Substitutions in a minibinder against a BON domain protein

The target was a BON domain-containing protein from Actinoplanes.

Target sequence: MTDEDLAKKVAAELSEDPKVDGSLIDVVADGGEVLLRGTVGTFWQKREAQKAAERVDGVTVVDNIIDVRLLTEHRRADAELRADVLHALSLNGMIPSTVDASADDGTVLLSGTVDLEHQREEAVRIAGNVRGVVDVQNDIFLNPPLTDG

Starting binder sequence: SKEEELLEYLKEKLKKLKKKIKPGSINPFLNSKGEGVIEVPAIFESEYKFAKKILEESEKKAKELGLEVKVDDDEEDKVVWLYGIKNIEELQ

Structure prediction before any mutation:
């Protein structure tokens, strides 16, 4: 399969996916590595584009540099966004209070420590589902497991 | 029209959903085919289940009207979609 054929297959998968607007997404392939670039309107469309590319036979790595551009009415002030993210994390019950968040122009940076990978994954999911988030940067560290004596 | 009837039904359902899923979101957009999509990323399990119920009721209403509208969801990420909606801009 040529790089051109792979890119066409990924582009077709994006065009057929009802959960994403792929009209502004560009696809470049190189030996099973696929680059996604362009613009979508929501964080979850960027995530769906990743999943769509991963479903295509021949894709081994996806480099997703799609930019998320929210409608003006959906954009939020950093302080308001941070407050809602922290509140949502605190209500989860599984996310330890050592996890902190900051917001910059719709990008949420998660920091701190957790004991389990599932806690880290859940923190990213929660942040990504808050209204107004365009990106989540995960700087949460996983604590090493305790050693039994 | 049947499309207008669905949109009126959706308008009322989405009002109820919007109140329950704060600080989550309801994201209407047009997909690559020009079809209306409603994307609902929920934060909590109860909100996800409610969103799924509301959108499944809307899918059923659409089917009763002879319209090609579908629900999909991701249980792990707690996201629900309703897609295939015509004239979604009229929900404003």
């Amino acid at each position: 399969m040529t790089d051109e054929d792979l890119a066409k297959k990924v582009a077709a998968e994006l065009s057929e996916d009802p959960k994403v607007d792929g009209s502004l997404i560009d696809v470049v392939a190189d030996g099973g590595e696929v680059l996604l670039r362009g613009t979508v309107g929501t964080f979850w469309q960027k995530r769906e584009a990743q999943k769509a590319a991963e479903r295509v036979d021949g894709v081994t790595v996806v480099d997703n540099i799609i930019d998320v551009r929210l409608l003006t009415e959906h954009r939020r002030a950093d302080a308001e966004l941070r407050a809602d993210v922290l509140h949502a994390l605190s209500l989860n019950g599984m996310i330890p209070s050592t996890v902190d968040a900051s917001a910059d122009d719709g990008t949420v940076l998660l920091s701190g420590t957790v004991d389990l990978e599932h806690q880290r994954e859940e923190a990213v999911r929660i942040a990504g589902n808050v209204r107004g988030v365009v990106d989540v940067q995960n700087d949460i560290f996983l604590n090493p497991p305790l050693t039994d004596g | 029209s049947k499309e207008e009837e669905l949109l009126e039904y959706l308008k009322e359902k989405l009002k109820k959903l919007k109140k329950k899923i704060k600080p989550g979101s309801i994201n209407p957009f047009l997909n690559s085919k020009g079809e209306g999509v409603i994307e609902v990323p929920a934060i909590f399990e109860s909100e996800y289940k409610f969103a799924k119920k509301i959108l499944e009721e809307s899918e059923k209403k659409a089917k009763e009207l002879g319209l090609e509208v579908k629900v999909d969801d991701d249980e792990e990420d707690k996201v629900v979609w309703l897609y295939g909606i015509k004239n979604i801009e009229e929900l404003q």

All structures and binding outcomes here were computed rather than measured.

Design 1 made D72M in the starting binder, the initial working design. Binder Asp72, on the third strand, had formed a salt bridge with target Lys19. Against the target, the D72M form was predicted to perform far worse than the working design. Methionine lay against target Pro18 and Lys19 but offered no charge, which probably explained the loss. It was discarded.

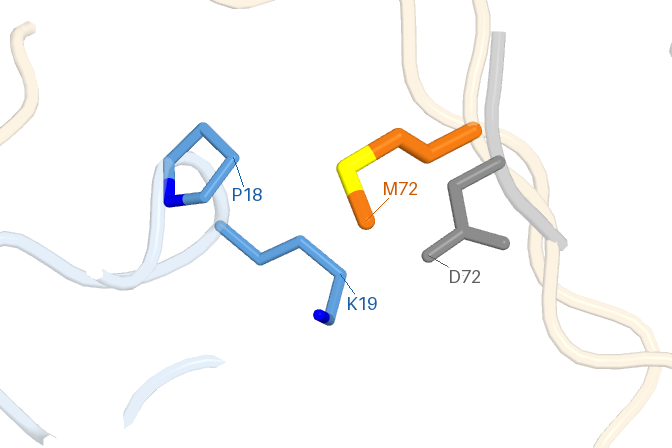
D72M beside target Pro18 and Lys19, with the old side chain gray, the new one orange and target residues blue. Only one of the repeated predictions is pictured each time, with dashes for its possible hydrogen bonds; the text follows the consensus of the predictions, so the two can differ.

Design 2 tried the loop substitutions G24Q+A42L. Binder Gly24 had grazed target Asn129 and Arg131, and the Ala42 backbone had hydrogen-bonded to target Arg125 and Asn129. Introducing the pair gave essentially no shift in predicted binding. Gln24 only brushed Arg131, and Leu42 kept the backbone bonds, so the larger side chains seemed to add little. Neither was kept.

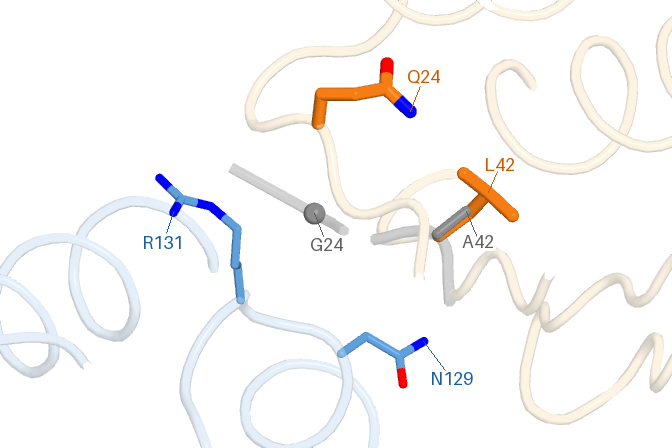
G24Q+A42L with target Asn129 and Arg131.

Design 3 was D77W. Binder loop residue Asp77 had touched target Trp44, formed salt bridges with Arg47 and Lys51, and bonded through its backbone to Asn129. D77W left modelled binding about as it was. Tryptophan kept the backbone bond and rested on target Trp44, Arg47, Val124 and Arg125, perhaps making up in packing for the lost charge pairing. Asp77 stayed.

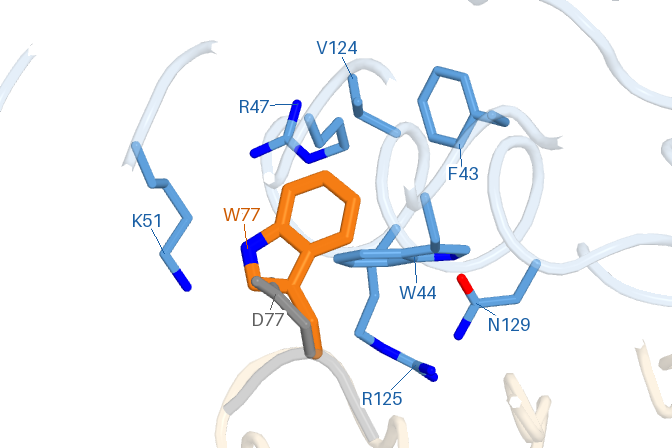
D77W among target Trp44, Arg47, Lys51, Val124, Arg125 and Asn129.

Design 4 combined V37M+K78E, on the second and fourth strands. Binder Val37 had scarcely reached target Pro18, while Lys78 had lain against the likewise positive target Arg125. Prediction placed the pair far below the working design. Met37 contacted target Pro18 and Lys19, and Glu78 gained a salt bridge with Arg125. These apparently favorable contacts did not explain the result, and neither substitution could be blamed alone. Both were dropped.

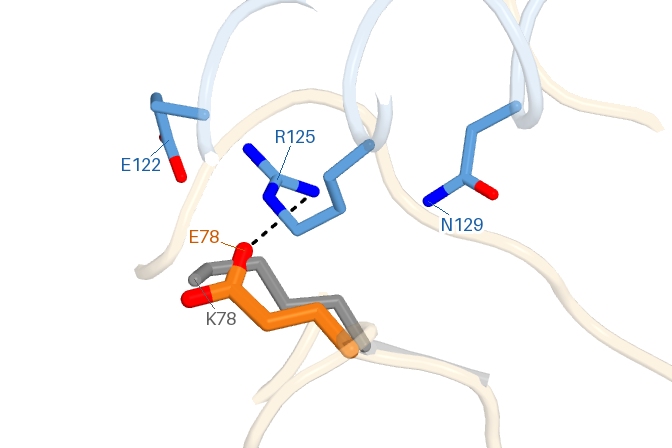
K78E near target Glu122, Arg125 and Asn129.

Design 5 carried L30E+E39W, on the first and second strands. Binder Leu30 had skimmed target Asp21, and Glu39 had hydrogen-bonded to target Thr42 and touched Trp44. In the model, the pair seemed to hurt binding badly. Trp39 kept the Trp44 contact without the Thr42 bond, and binder Pro41 and Ile43 lost packing. The missing bond, the added bulk or the charge of Glu30 near Asp21 could each have contributed. Neither was retained.

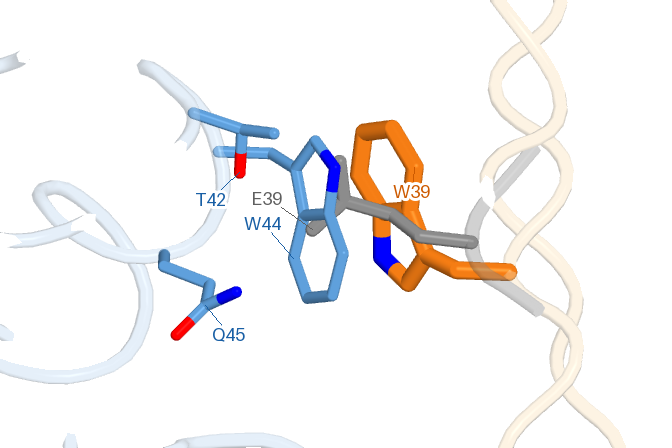
E39W with target Thr42, Trp44 and Gln45.

Design 6 was N27Y. Binder Asn27, on the first strand, had rested on target Thr42. The N27Y form was predicted to perform better than the working design. Tyrosine kept that contact, reached target Leu70 and His74, and hydrogen-bonded to the Gly132 backbone. In this setting, a long ring with a polar tip probably helped by covering surface beyond the reach of asparagine. This became the working design.

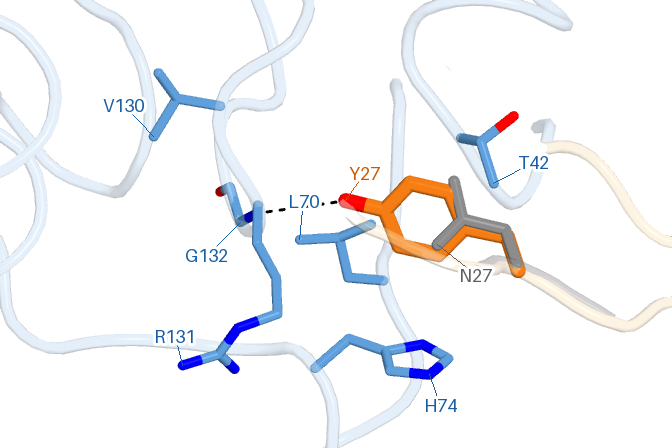
N27Y with target Thr42, Leu70, His74 and Gly132.

Design 7 tried N31Y+E39K. Binder Asn31, on the first strand, had touched target Pro18 and bonded to its backbone, while Glu39 had touched and bonded to target Thr42. Introducing both brought a steep decline in predicted binding. The binder could not be placed reliably, so its new contacts were unknown. Disruption of either hydrogen bond was a possible cause. The pair was discarded.

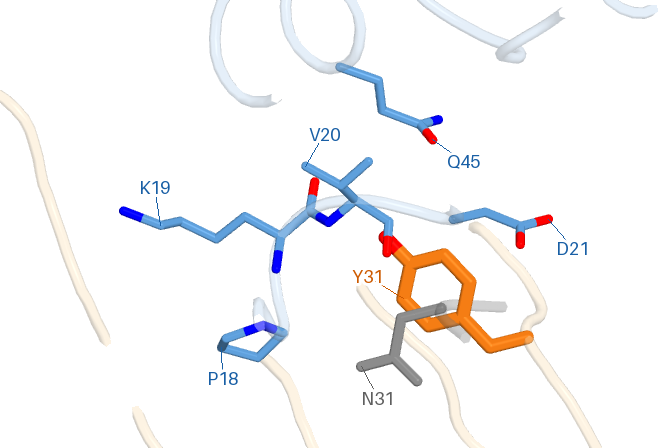
N31Y, laid onto the earlier design's pose, near target Pro18, Lys19, Val20, Asp21 and Gln45.

Design 8 was Y27S. Binder Tyr27 had spanned target Thr42, Leu70, His74 and Gly132. Y27S weakened computed binding. Serine hardly reached Thr42 and His74, and binder Pro23 lost its contact with target Asp84 and its backbone bond to Arg131. Serine was probably too short to support this part of the interface, and Tyr27 stayed.

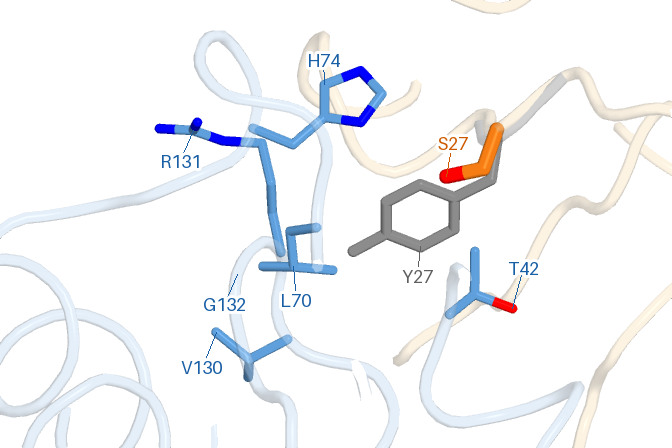
Y27S with target Thr42, Leu70, His74 and Gly132.

Design 9 was Y83R. Binder Tyr83, on the fourth strand, had leaned on target Pro18. The calculation put Y83R below the working design. Arginine still touched Pro18, but the salt bridge from binder Asp72 to target Lys19 disappeared. An aromatic face likely suited the proline better, and a positive charge may have disturbed the neighboring lysine. Tyr83 was retained.

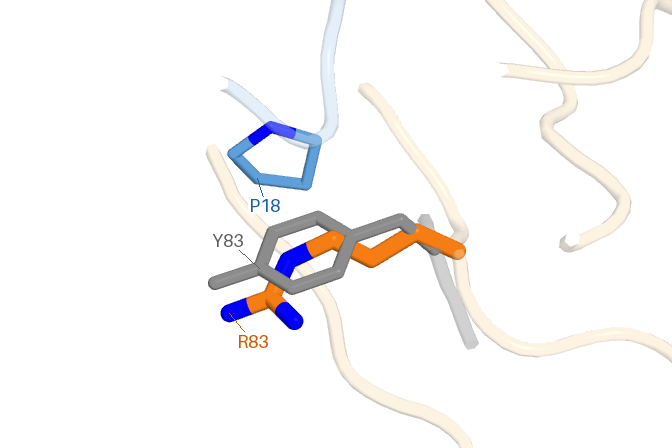
Y83R beside target Pro18.

Design 10 combined Y27N+I43K. Binder Tyr27 had covered the target patch around Leu70, while loop residue Ile43 had nestled against target Ala88, Asn129 and Val130, its backbone bonded to Arg125. The pair appeared to hurt predicted binding severely. Asn27 touched only target Thr42 and Lys43 only Asn129, and the backbones of binder residues 42 and 43 let go of Arg125. Lysine probably fitted poorly in a partly nonpolar site beside an arginine, though its effect was not isolated. Both were dropped.

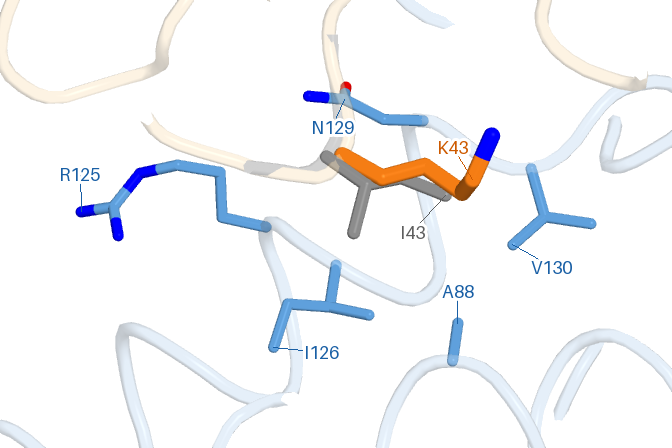
I43K among target Ala88, Arg125, Ile126, Asn129 and Val130.

Design 11 was A42F. Binder Ala42 had engaged target Arg125 and Asn129 through its backbone. The A42F form performed far worse than the working design in the prediction. Those bonds survived, but the ring gained no packing, binder Pro23 lost target Asp84 and Arg131, and binder Ile43 lost target Val130. Since leucine had been tolerated in design 2, the rigid ring may have shifted nearby loops more. Ala42 stayed.

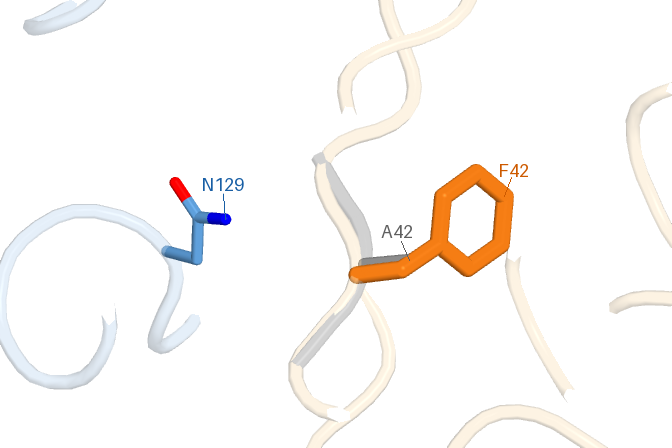
A42F beside target Asn129.

Design 12 carried Y27D+D77M. Binder Tyr27 had contacted target Thr42, Leu70, His74 and Gly132, and Asp77 had engaged target Trp44, Lys51 and Asn129. Introducing the pair produced a decline in modelled binding. Asp27 touched and hydrogen-bonded to His74 alone, and Met77 kept only the backbone bond to Asn129. Reduced coverage at either site could have been responsible. Neither was kept.

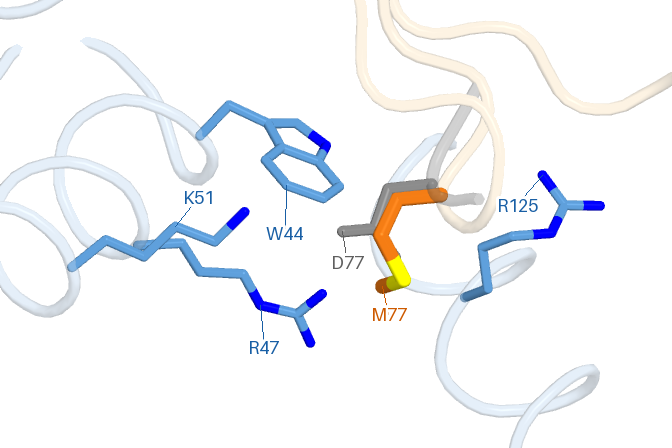
D77M with target Trp44, Arg47, Lys51 and Arg125.

Design 13 tried P23F+L30K. Binder loop residue Pro23 had touched target Asp84 and shared a backbone hydrogen bond with Arg131, while Leu30 had grazed target Asp21. P23F+L30K strengthened predicted binding. Phe23 kept the proline's contacts and spread over His87, Ala88 and Leu91 on a target helix, although binder Ile43 lost Ala88. Lys30 still only skimmed Asp21. The aromatic packing seemed the likelier cause, but attraction between Lys30 and Asp21 could not be excluded. Both joined Tyr27 in the working design.

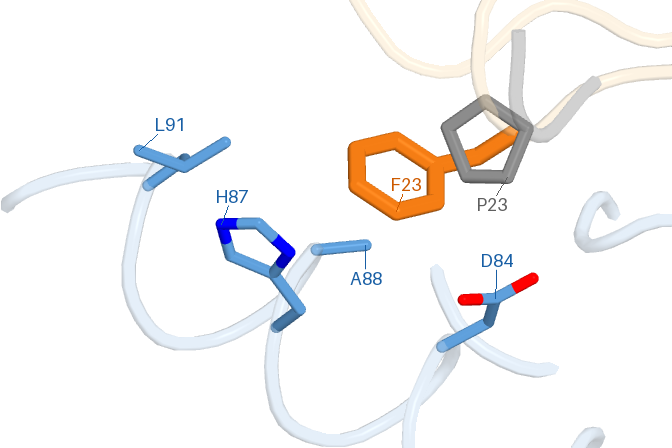
P23F with target Asp84, His87, Ala88 and Leu91.

Design 14 was Y27N. Binder Tyr27 had still reached target Thr42, Leu70, His74 and Gly132. Prediction placed Y27N about level with the working design. Asparagine kept only Thr42, so the contacts did not explain the tie. Possibly Phe23 now secured this side of the binder, making the tyrosine less important than before. Tyr27 remained.

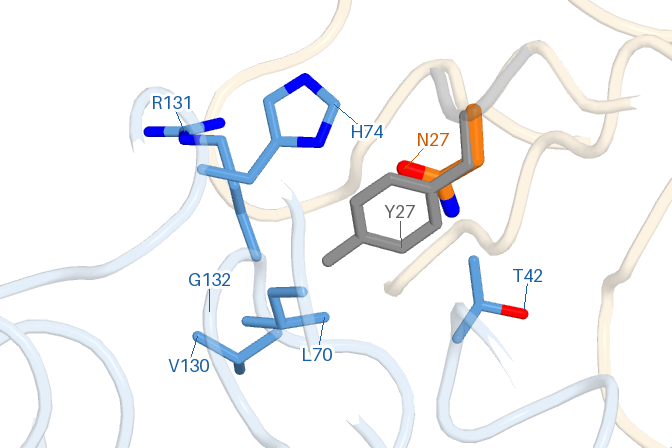
Y27N with target Thr42, Leu70, His74 and Gly132.

Design 15 was K22I. Binder loop residue Lys22 had made only glancing contact with target His87 and Arg131. In the model, K22I seemed neutral for binding. Ile22 hydrogen-bonded to Arg131 through its backbone but gained no packing, suggesting that this side chain mattered little. It was not carried forward.

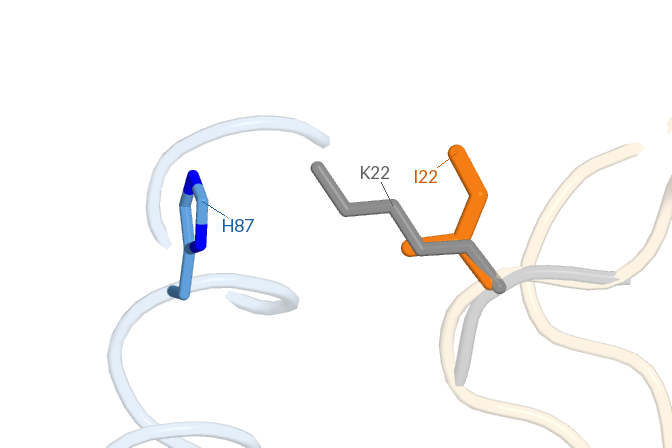
K22I near target His87.

Design 16 combined I26V+D77N. Binder loop residue Ile26 had brushed target His74, and Asp77 had met target Trp44 and Asn129 while pairing with Arg47 and Lys51. This form was predicted to perform on a par with the working design. Val26 stayed peripheral. Asn77 lost the salt bridges but kept Trp44 and Asn129 and added a backbone bond to target Arg125, again suggesting that the charge was dispensable. Neither was adopted.

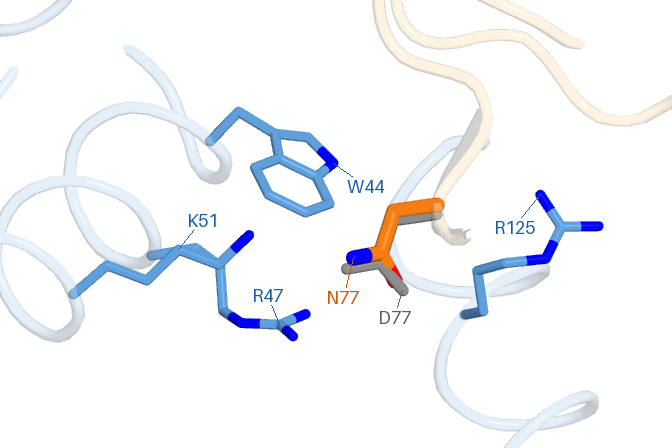
D77N with target Trp44, Arg47, Lys51 and Arg125.

The best overall was design 13, carrying P23F+N27Y+L30K. Its interface was modelled with confidence, and it was predicted to bind better than the starting binder.

Final binder sequence: SKEEELLEYLKEKLKKLKKKIKFGSIYPFKNSKGEGVIEVPAIFESEYKFAKKILEESEKKAKELGLEVKVDDDEEDKVVWLYGIKNIEELQ

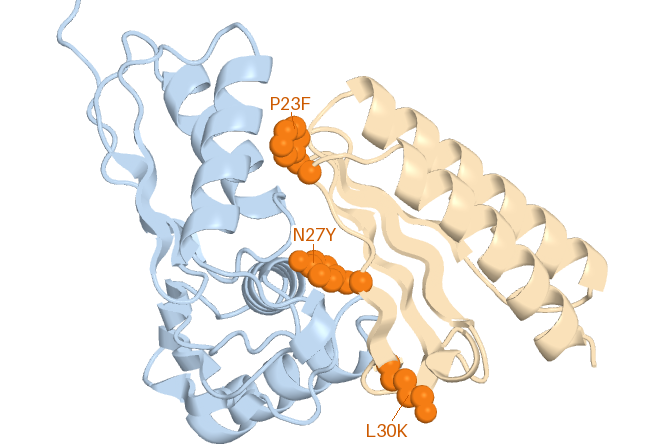
The whole final complex, with the target pale blue, the binder pale orange and side chains that differ from the start as orange spheres.

For this target, the predictions favored aromatic side chains where they could reach additional surface: binder Phe23, tested only alongside Lys30, on the target helix from Asp84 to Leu91, and binder Tyr27 by target Leu70 and His74. Asparagine served about as well at position 27 once P23F+L30K was present. They also favored an acidic residue at binder position 72 opposite target Lys19, and tyrosine at 83 against target Pro18. Paired substitutions supported, less directly, keeping the binder's hydrogen-bonding Asn31 and Glu39 and its nonpolar Ile43. Binder Phe29, Phe44, Val79 and Trp81 supplied further packing, and Lys33 and Asp74 salt bridges, but these were never varied. Binder position 77 accepted aspartate, asparagine or tryptophan, all of which kept contact with target Trp44.

The predictions argued against methionine at binder position 72, phenylalanine at 42, arginine at 83 and serine at 27, and against the pairs that placed tryptophan or lysine at 39 or lysine at 43. V37M+K78E and Y27D+D77M were also disfavored, the former despite a new salt bridge, so an attractive contact alone did not ensure better predicted binding.